# Side-chain swaps in a minibinder against a phage connector protein

The starting design is a 63-residue minibinder, two helices joined by a loop, resting against a largely helical face of a phage gp6-like head-tail connector protein from Gammaproteobacteria.

Target sequence: MLTLISIKRQLRLEDEDLDDNQQGYLLELEAAAVDMLEQHLNRKLYADQQAIDDDPAATVTALVIPPSVKRAGLMLVSDMYENRGVTSILSLNDNPVFKAALNPYRIYPNGY

Starting binder: MTREEALEELRDSMELFRQIMGDLDEMYAEGIDAEGMSPEAFKAKLTREFQAWLDRQVEARLN

Predicted complex (target, then binder):
């Protein structure tokens, strides 16, 4: 979903700055960020329509990750990287730009 | 720290703001509205809220 190239750009890292262990760690942070985005949106995220078509568990709420949601995910990865892998969606919900990136795509559980 | 140093720490949020302002046009073209508002109204609201948020973040770092 979030590419390693985009994560490195967000963190201002170059290929020479990362070994295989650090790249693996960044990919773990990407997975955690995607999980947090999915929990906030109440939707499963997919890289493209083919990924939805290939998933027999996909529902009508499946979402091909939009550009604004990718940008929010990159912010989550950056925050976890700088804070030893601990970040709260509540902390970023105080940021109005983060909310603007996500909330238009959010499905609210109580019908609001 | 200085105001310049505080703004440097907040550069990712300022870049996100610029990116999301551009994304809003794409969202509206695709039929997704923000909070039921027109693009102009939502962008004005977001700009005001982000400026207030940014001012608070800078002030917190100066102290």
């Amino acid at each position: 979903m979030l590419t390693l190239i985009s994560i490195k750009r967000q963190l201002r890292l170059e290929d020479e700055d990362l070994d295989d262990n650090q790249q693996g760690y960044l990919l773990e942070l990407e997975a955690a960020a995607v999980d947090m985005l999915e929990q906030h949106l109440n939707r499963k995220l997919y890289a493209d329509q083919q990924a939805i078509d290939d998933d027999p568990a996909a529902t009508v709420t499946a979402l091909v990750i939009p550009p604004s949601v990718k940008r929010a995910g990159l912010m989550l990865v950056s925050d976890m990287y700088e804070n030893r892998g601990v970040t709260s969606i509540l902390s970023l919900n105080d940021n109005p730009v983060f909310k603007a990136a996500l909330n238009p795509y959010r499905i609210y559980p109580n019908g609001y | 720290m200085t105001r310049e140093e505080a703004l440097e720490e907040l550069r990712d949020s300022m870049e996100l703001f610029r990116q999301i302002m551009g994304d809003l046009d794409e969202m509206y073209a695709e039929g997704i509205d923000a909070e039921g508002m027109s693009p102009e109204a939502f962008k004005a609201k977001l700009t005001r809220e982000f400026q207030a948020w940014l001012d608070r973040q800078v002030e917190a770092r100066l102290n």

Every structure and every effect on binding described here comes from computational modelling, not measurement.

The binder's first helix lays L16, F17 and I20 around target V97. On either side, binder D12 and D23 form salt bridges with target R12 and R71, respectively. Binder M27 and I32 meet target Y105, while the second helix covers the target from D94 to A100. Each variant is made from the best design so far, the parent sequence.

## 1. F17I

Binder F17, in the first helix, rests against target V97. With isoleucine in its place, predicted binding is much weaker, and the swap is dropped. The variant cannot be placed reliably on the target. Perhaps this site needs a flat ring, or the β-branched isoleucine sits poorly in the helix.

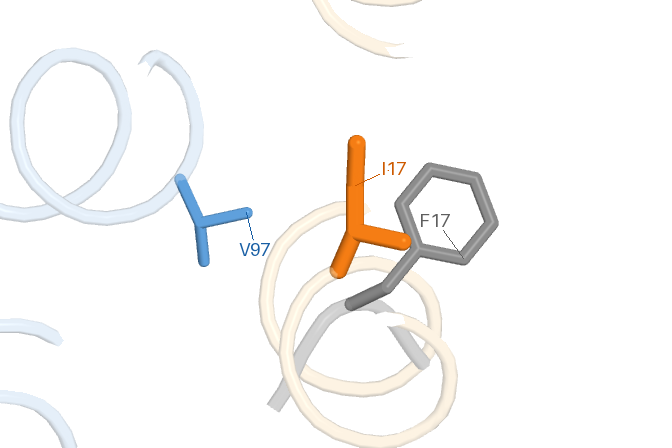
F17I beside target V97, with the old side chain in gray, the new one in orange and the target in blue. Throughout, dashed lines are the polar contacts of just the one model drawn; only those that persist from model to model count as bonds in the text.

## 2. I32V

In the binder's loop, I32 touches target P104 and Y105, and valine shortens it by one carbon. The swap is predicted to be tolerated, without gain, so the parent sequence stays. Valine reaches both target rings, suggesting that the extra carbon contributes little.

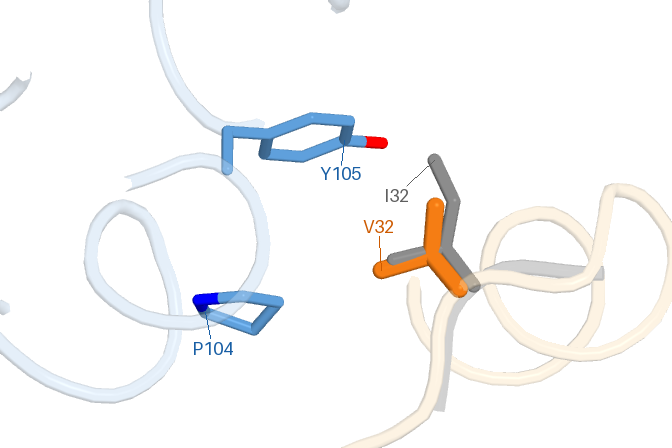
I32V with target P104 and Y105.

## 3. D12E

This swap lengthens binder D12, the first-helix acid that pairs with target R12 and lies against target M75. The modelled interaction gets far weaker, and aspartate stays. No dependable pose emerges. Since the charge is unchanged, the likely trouble is the reach or added flexibility of the longer side chain.

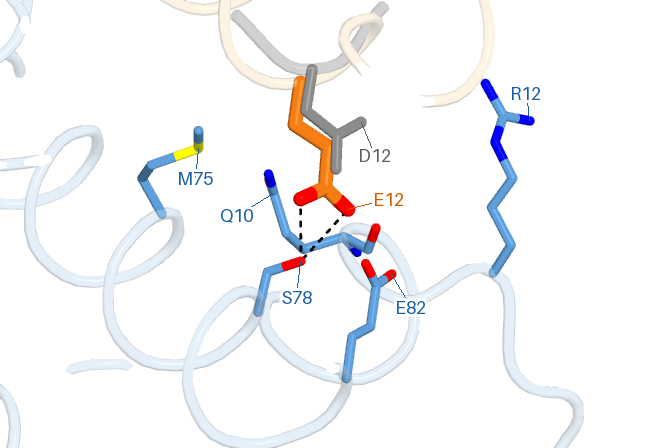
D12E among target Q10, R12, M75, S78 and E82.

## 4. F17Y

Tyrosine adds a hydroxyl to binder F17, the ring lying on target V97. This is predicted to improve binding, and F17Y enters the parent sequence.

The ring still meets target V97, but other contacts rearrange. Binder E15 gains a salt bridge to target R71, and binder L16 replaces I20 against target S68. Binder D12 trades target R12 and M75 for a hydrogen bond to target Q10. The benefit may come from this resettling of the helix, since the hydroxyl has no evident partner.

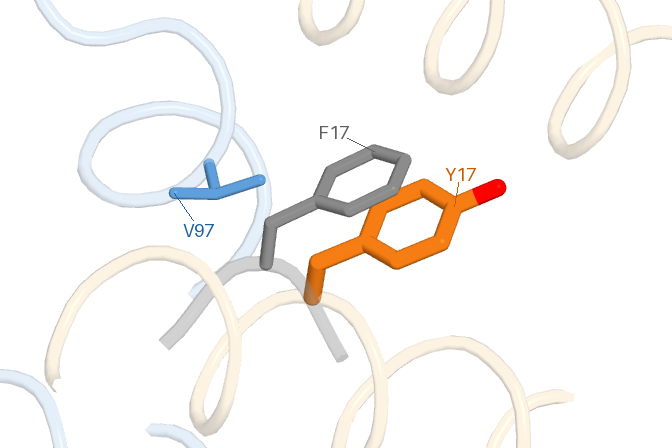
F17Y next to target V97.

## 5. D33E

Binder D33, a loop residue whose backbone hydrogen-bonds to the backbone of target P104, becomes glutamate. The variant scores far below the parent sequence and is set aside.

E33 has no persistent partner. Binder E30 also loses a hydrogen bond to target Y105, and binder F42 leaves target P104, although binder M27 now reaches it. A side chain can influence a backbone bond through local conformation, so aspartate probably helps shape this loop.

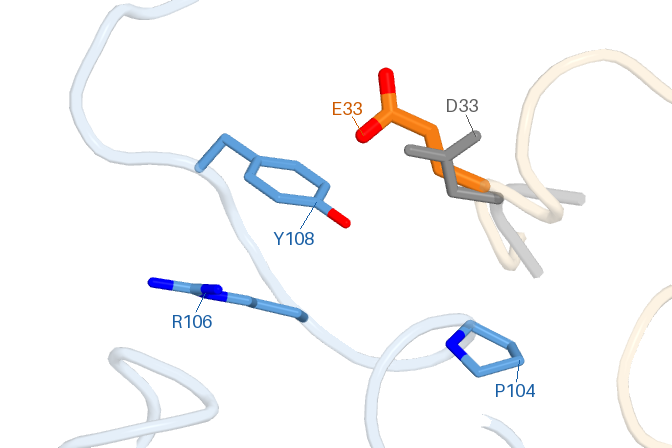
D33E with target P104, R106 and Y108.

## 6. Y17H and A34V

Binder Y17, on target V97, becomes histidine, while the loop's A34, which has no lasting target contact, becomes valine. Predicted binding is stronger, and both swaps are carried forward.

H17 keeps a ring on target V97, and V34 now meets target P104, as does binder M27. Binder D23 takes over from E15 in pairing with target R71 and touches target S68, while binder L16 leaves target S68 and A101. New nonpolar contact with the proline is a plausible explanation, but neither swap can be credited alone.

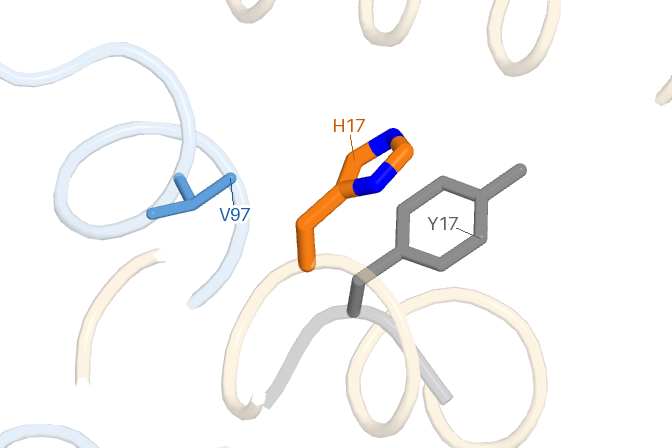
Y17H beside target V97.

## 7. D23Y and F50V

Tyrosine replaces binder D23, which touches target S68 and pairs with target R71. In the second helix, valine replaces binder F50, a neighbour of target V97. Together they are predicted to impair binding severely, and neither is kept. No reliable pose is found. Tyrosine cannot make the salt bridge, which is a reasonable suspect, though the valine could also contribute.

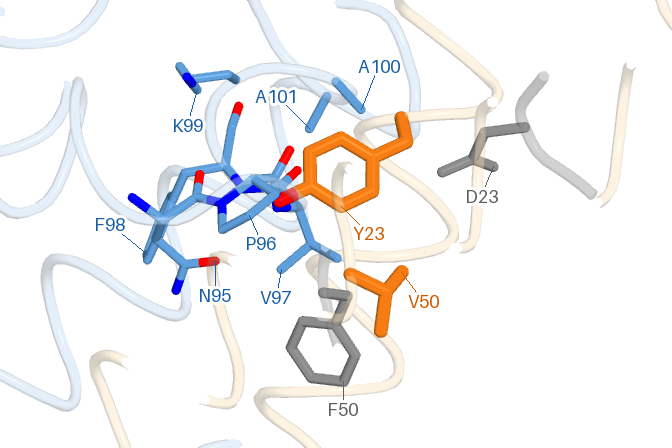
D23Y and F50V laid onto the earlier design's pose, with target residues N95 through A101.

## 8. L16F

Binder L16 sits in the first helix against target R71, M75 and V97. Swapping it for phenylalanine makes the modelled interaction stronger, and this variant becomes the parent sequence.

F16 keeps those partners and adds target A72 and F98, apparently filling a mostly nonpolar pocket more completely. Binder D12 regains target M75, and binder I20 reaches target S68 and R71. Meanwhile, binder R11 stops leaning on target R12, and binder S13 loses a hydrogen bond to target N95.

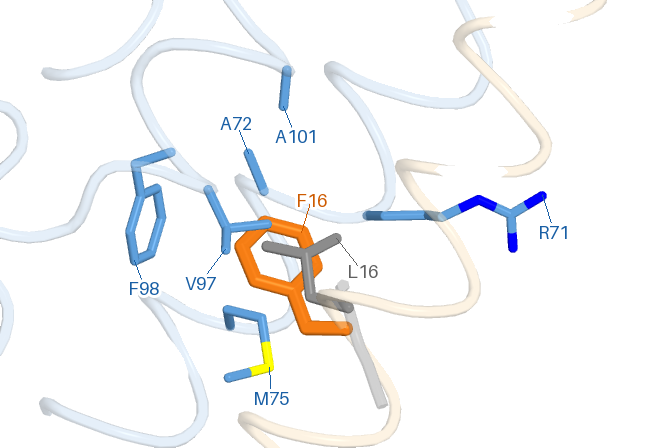
L16F among target R71, A72, M75, V97, F98 and A101.

## 9. R11L and F50L

Two binder residues become leucine: R11, whose positive charge lies near that of target R12, and F50, which contacts target V97. Predicted binding is far weaker, so the parent sequence stands.

L50 still touches target V97, L11 has no stable partner, and binder D12 loses target M75. Removing a like-charge pairing might have been expected to help. These modest contact changes do not explain so large a loss or show which swap causes it.

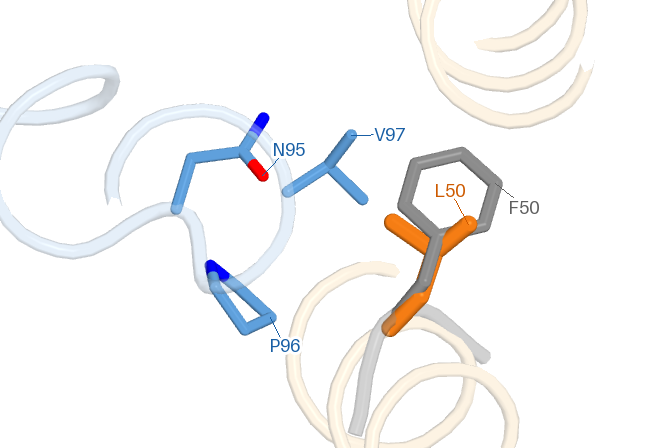
F50L with target N95, P96 and V97.

## 10. E49H and R61E

In the binder's second helix, E49 lies against target P96 and becomes histidine, while R61, with no regular target contact, becomes glutamate. The pair is predicted to be highly damaging and is discarded. Without a trustworthy pose, contacts offer no explanation. Both swaps alter charge and might disturb the binder's own helix.

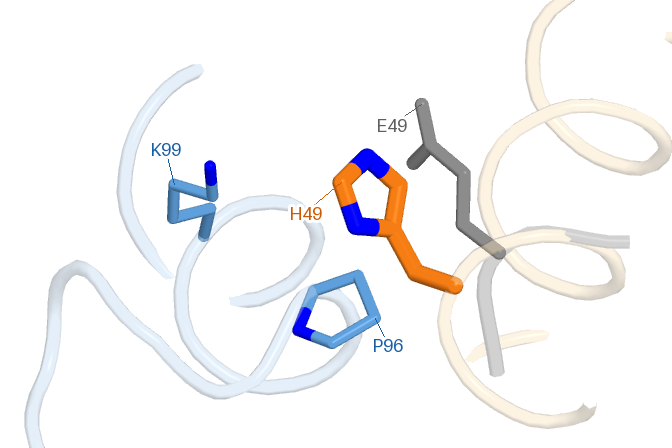
E49H laid onto the earlier design's pose, near target P96 and K99.

## 11. F50A

Alanine removes the ring that binder F50 holds against target V97. The variant scores about level with the parent sequence, which is retained.

A50 only grazes target P96 and V97, and binder R11 again leans on target R12. The ring thus seems dispensable. That turns suspicion toward D23Y and R11L in the earlier pairs, although valine and leucine at position 50 need not behave like alanine.

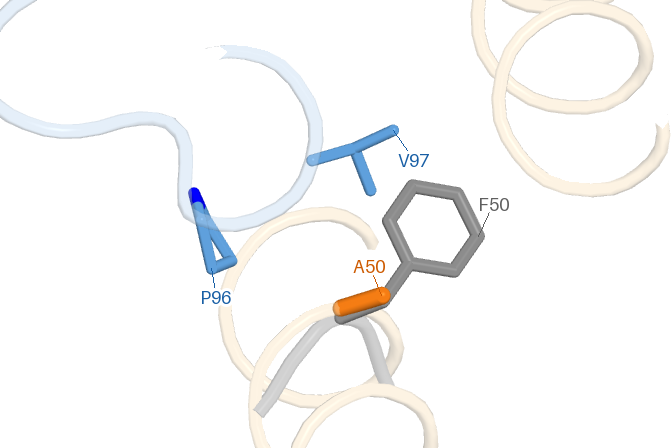
F50A beside target P96 and V97.

## 12. D23Q and F42R

Binder D23 now hydrogen-bonds to the backbone of target S68 as well as pairing with target R71. It becomes glutamine, and binder F42, on target A100, becomes arginine. The modelled interaction weakens sharply, and both swaps are rejected.

The binder shifts, and neither new residue holds a target contact. Binder I20, M27 and V34 lose target R71, Y105 and P104, respectively. Either neutralising the acid or putting a charge on a nonpolar patch could plausibly unseat it.

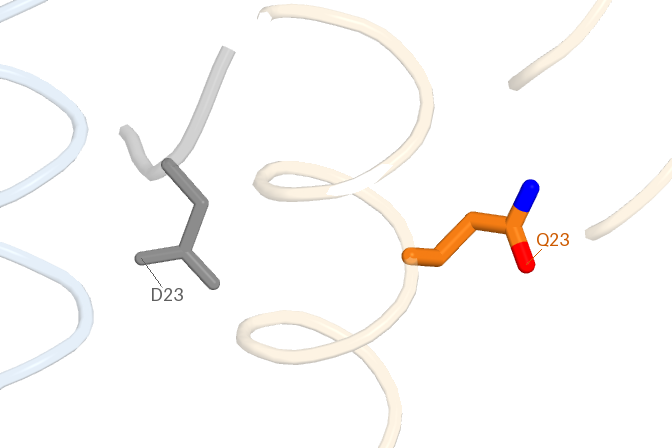
D23Q with the old binder laid onto the new pose and no target residue close enough to be drawn.

## 13. F16Q and D23V

Glutamine replaces binder F16 in the pocket around target M75 and F98, and valine replaces binder D23 beside target S68 and R71. This variant scores far below the parent sequence and goes no further. Its placement is uncertain, but both swaps look mismatched: one brings a polar amide to a greasy pocket, and the other offers only hydrocarbon to an arginine.

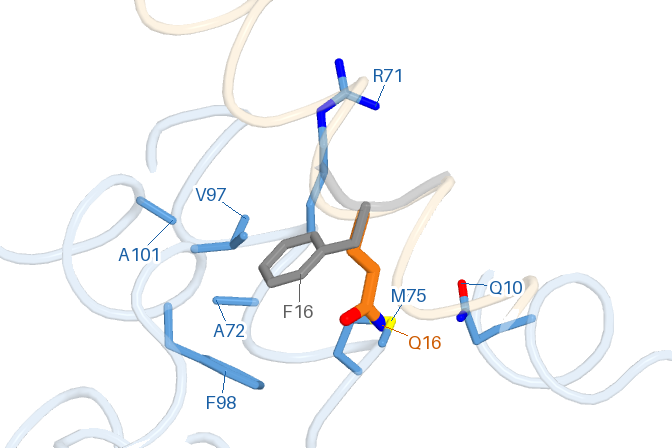
F16Q laid onto the earlier design's pose, among target residues including R71, M75, V97 and F98.

## 14. G22E and E49D

Binder G22, in the first helix with no consistent target partner, becomes glutamate, and binder E49, on target P96, shortens to aspartate. Predicted binding is essentially unchanged, and so is the parent sequence. E22 finds no lasting contact, while D49 still meets the proline, so the target probably sees much the same surface.

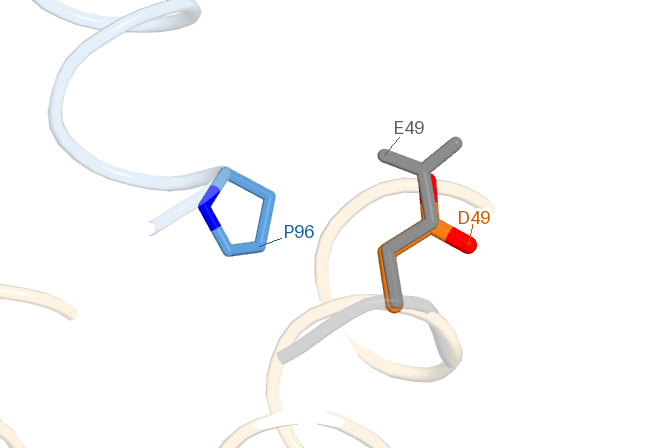
E49D next to target P96.

## 15. M27L

Late in the first helix, binder M27 lies across target P104 and Y105. Leucine here is predicted to be tolerated but brings no advantage, and methionine stays. L27 touches the same residues, and binder R11 settles against target R12. Either medium-sized nonpolar side chain appears to cover this patch adequately.

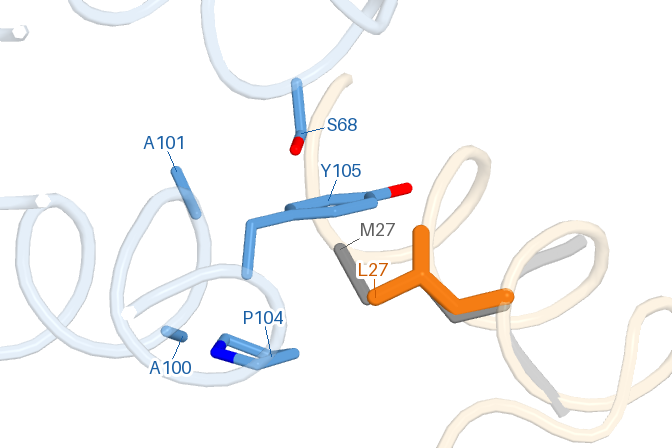
M27L with target S68, A100, A101, P104 and Y105.

## 16. R11Q and F16W

Binder R11, near target R12, becomes glutamine, and binder F16, in the pocket around target M75 and F98, grows to tryptophan. The combination is predicted to impair binding greatly and is not adopted.

W16 keeps all of phenylalanine's partners, while Q11 has no steady one. Binder I20 loses target R71, and binder D23 loses its hydrogen bond to target S68. The larger ring may prop the helix away, but losing the arginine could also matter.

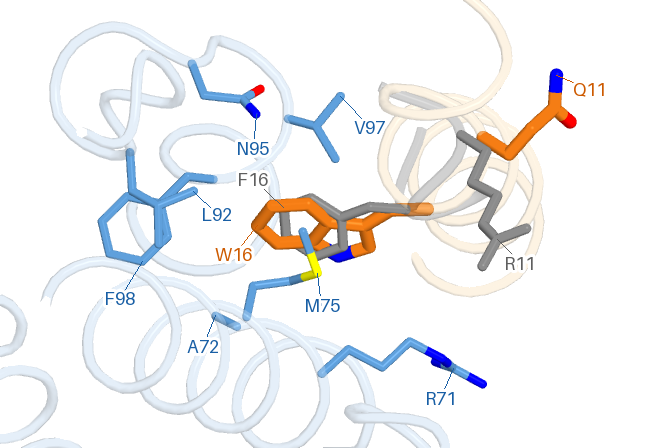
F16W and R11Q, with target residues including R71, A72, M75, V97 and F98.

## 17. F16I

Isoleucine replaces binder F16, which contacts target R71, A72, M75, V97 and F98. The modelled interaction gets much weaker, so phenylalanine remains.

I16 reaches only target M75. Binder D12 loses that methionine, and binder I20 loses target A100. Since leucine reached more of this pocket, hydrophobicity alone seems insufficient: the β-branched shape probably leaves the space poorly filled.

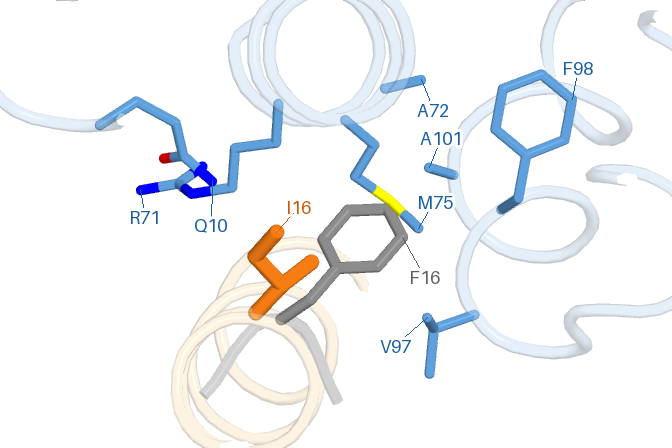
F16I among target residues including R71, A72, M75, V97 and F98.

## 18. E49D

Binder E49, against target P96, becomes aspartate, this time alone. Predicted binding holds about steady, and the parent sequence is kept. D49 maintains the proline contact, and binder R11 comes to rest on target R12. As in variant 14, the length of this acid seems unimportant.

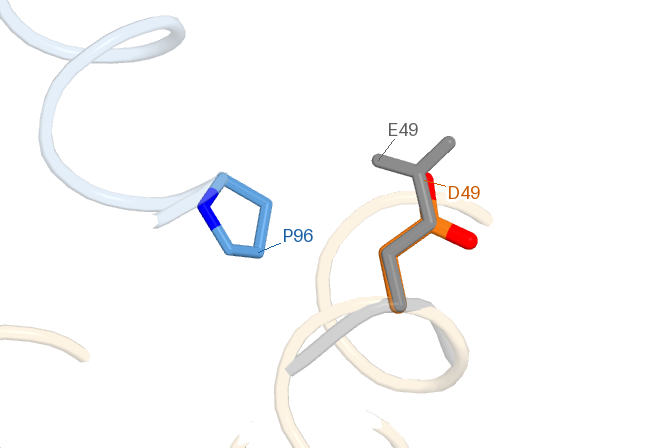
E49D beside target P96.

## The final design and what this target wants

The best design is variant 8, which differs from the start by L16F, F17H and A34V. It scores far above the starting design, and its interface is predicted with confidence.

Final binder: MTREEALEELRDSMEFHRQIMGDLDEMYAEGIDVEGMSPEAFKAKLTREFQAWLDRQVEARLN

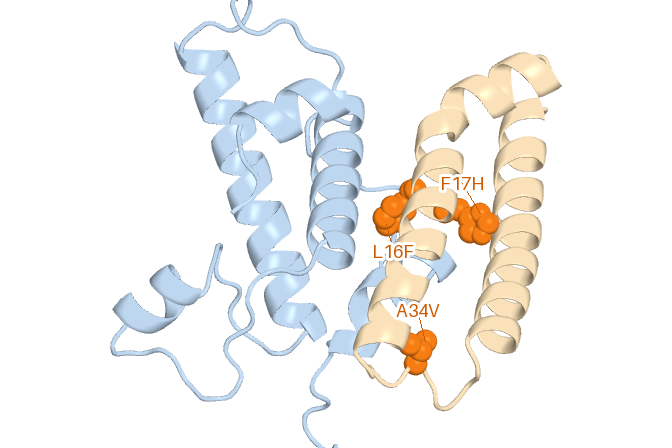
The whole final complex, with the target in pale blue, the binder in pale orange and the side chains that differ from the start as orange spheres.

The predictions favor a nonpolar core flanked by short acids. At binder position 16, phenylalanine best fits the pocket formed by target R71, A72, M75, V97 and F98, with binder I20 alongside. Position 17 suits a ring against target V97: tyrosine helps on its own, and histidine works in combination with V34, which covers target P104. Isoleucine is best avoided at both 16 and 17.

On the flanks, the predictions favor aspartate over glutamate at binder position 12, near target R12, and at 33 in the loop. Binder D23, facing target S68 and R71, also looks worth keeping, as does binder R11 despite its charge. Every variant replacing either scores far lower, though always with a second swap present. The same caveat applies to avoiding glutamine or tryptophan at 16, arginine at 42, histidine at 49 and glutamate at 61.

The binder's remaining tested contacts are more forgiving. Leucine at 27 or valine at 32 preserves nonpolar cover near target Y105, while aspartate at 49 or alanine at 50 is accepted beside target P96 and V97, each with little change in predicted binding.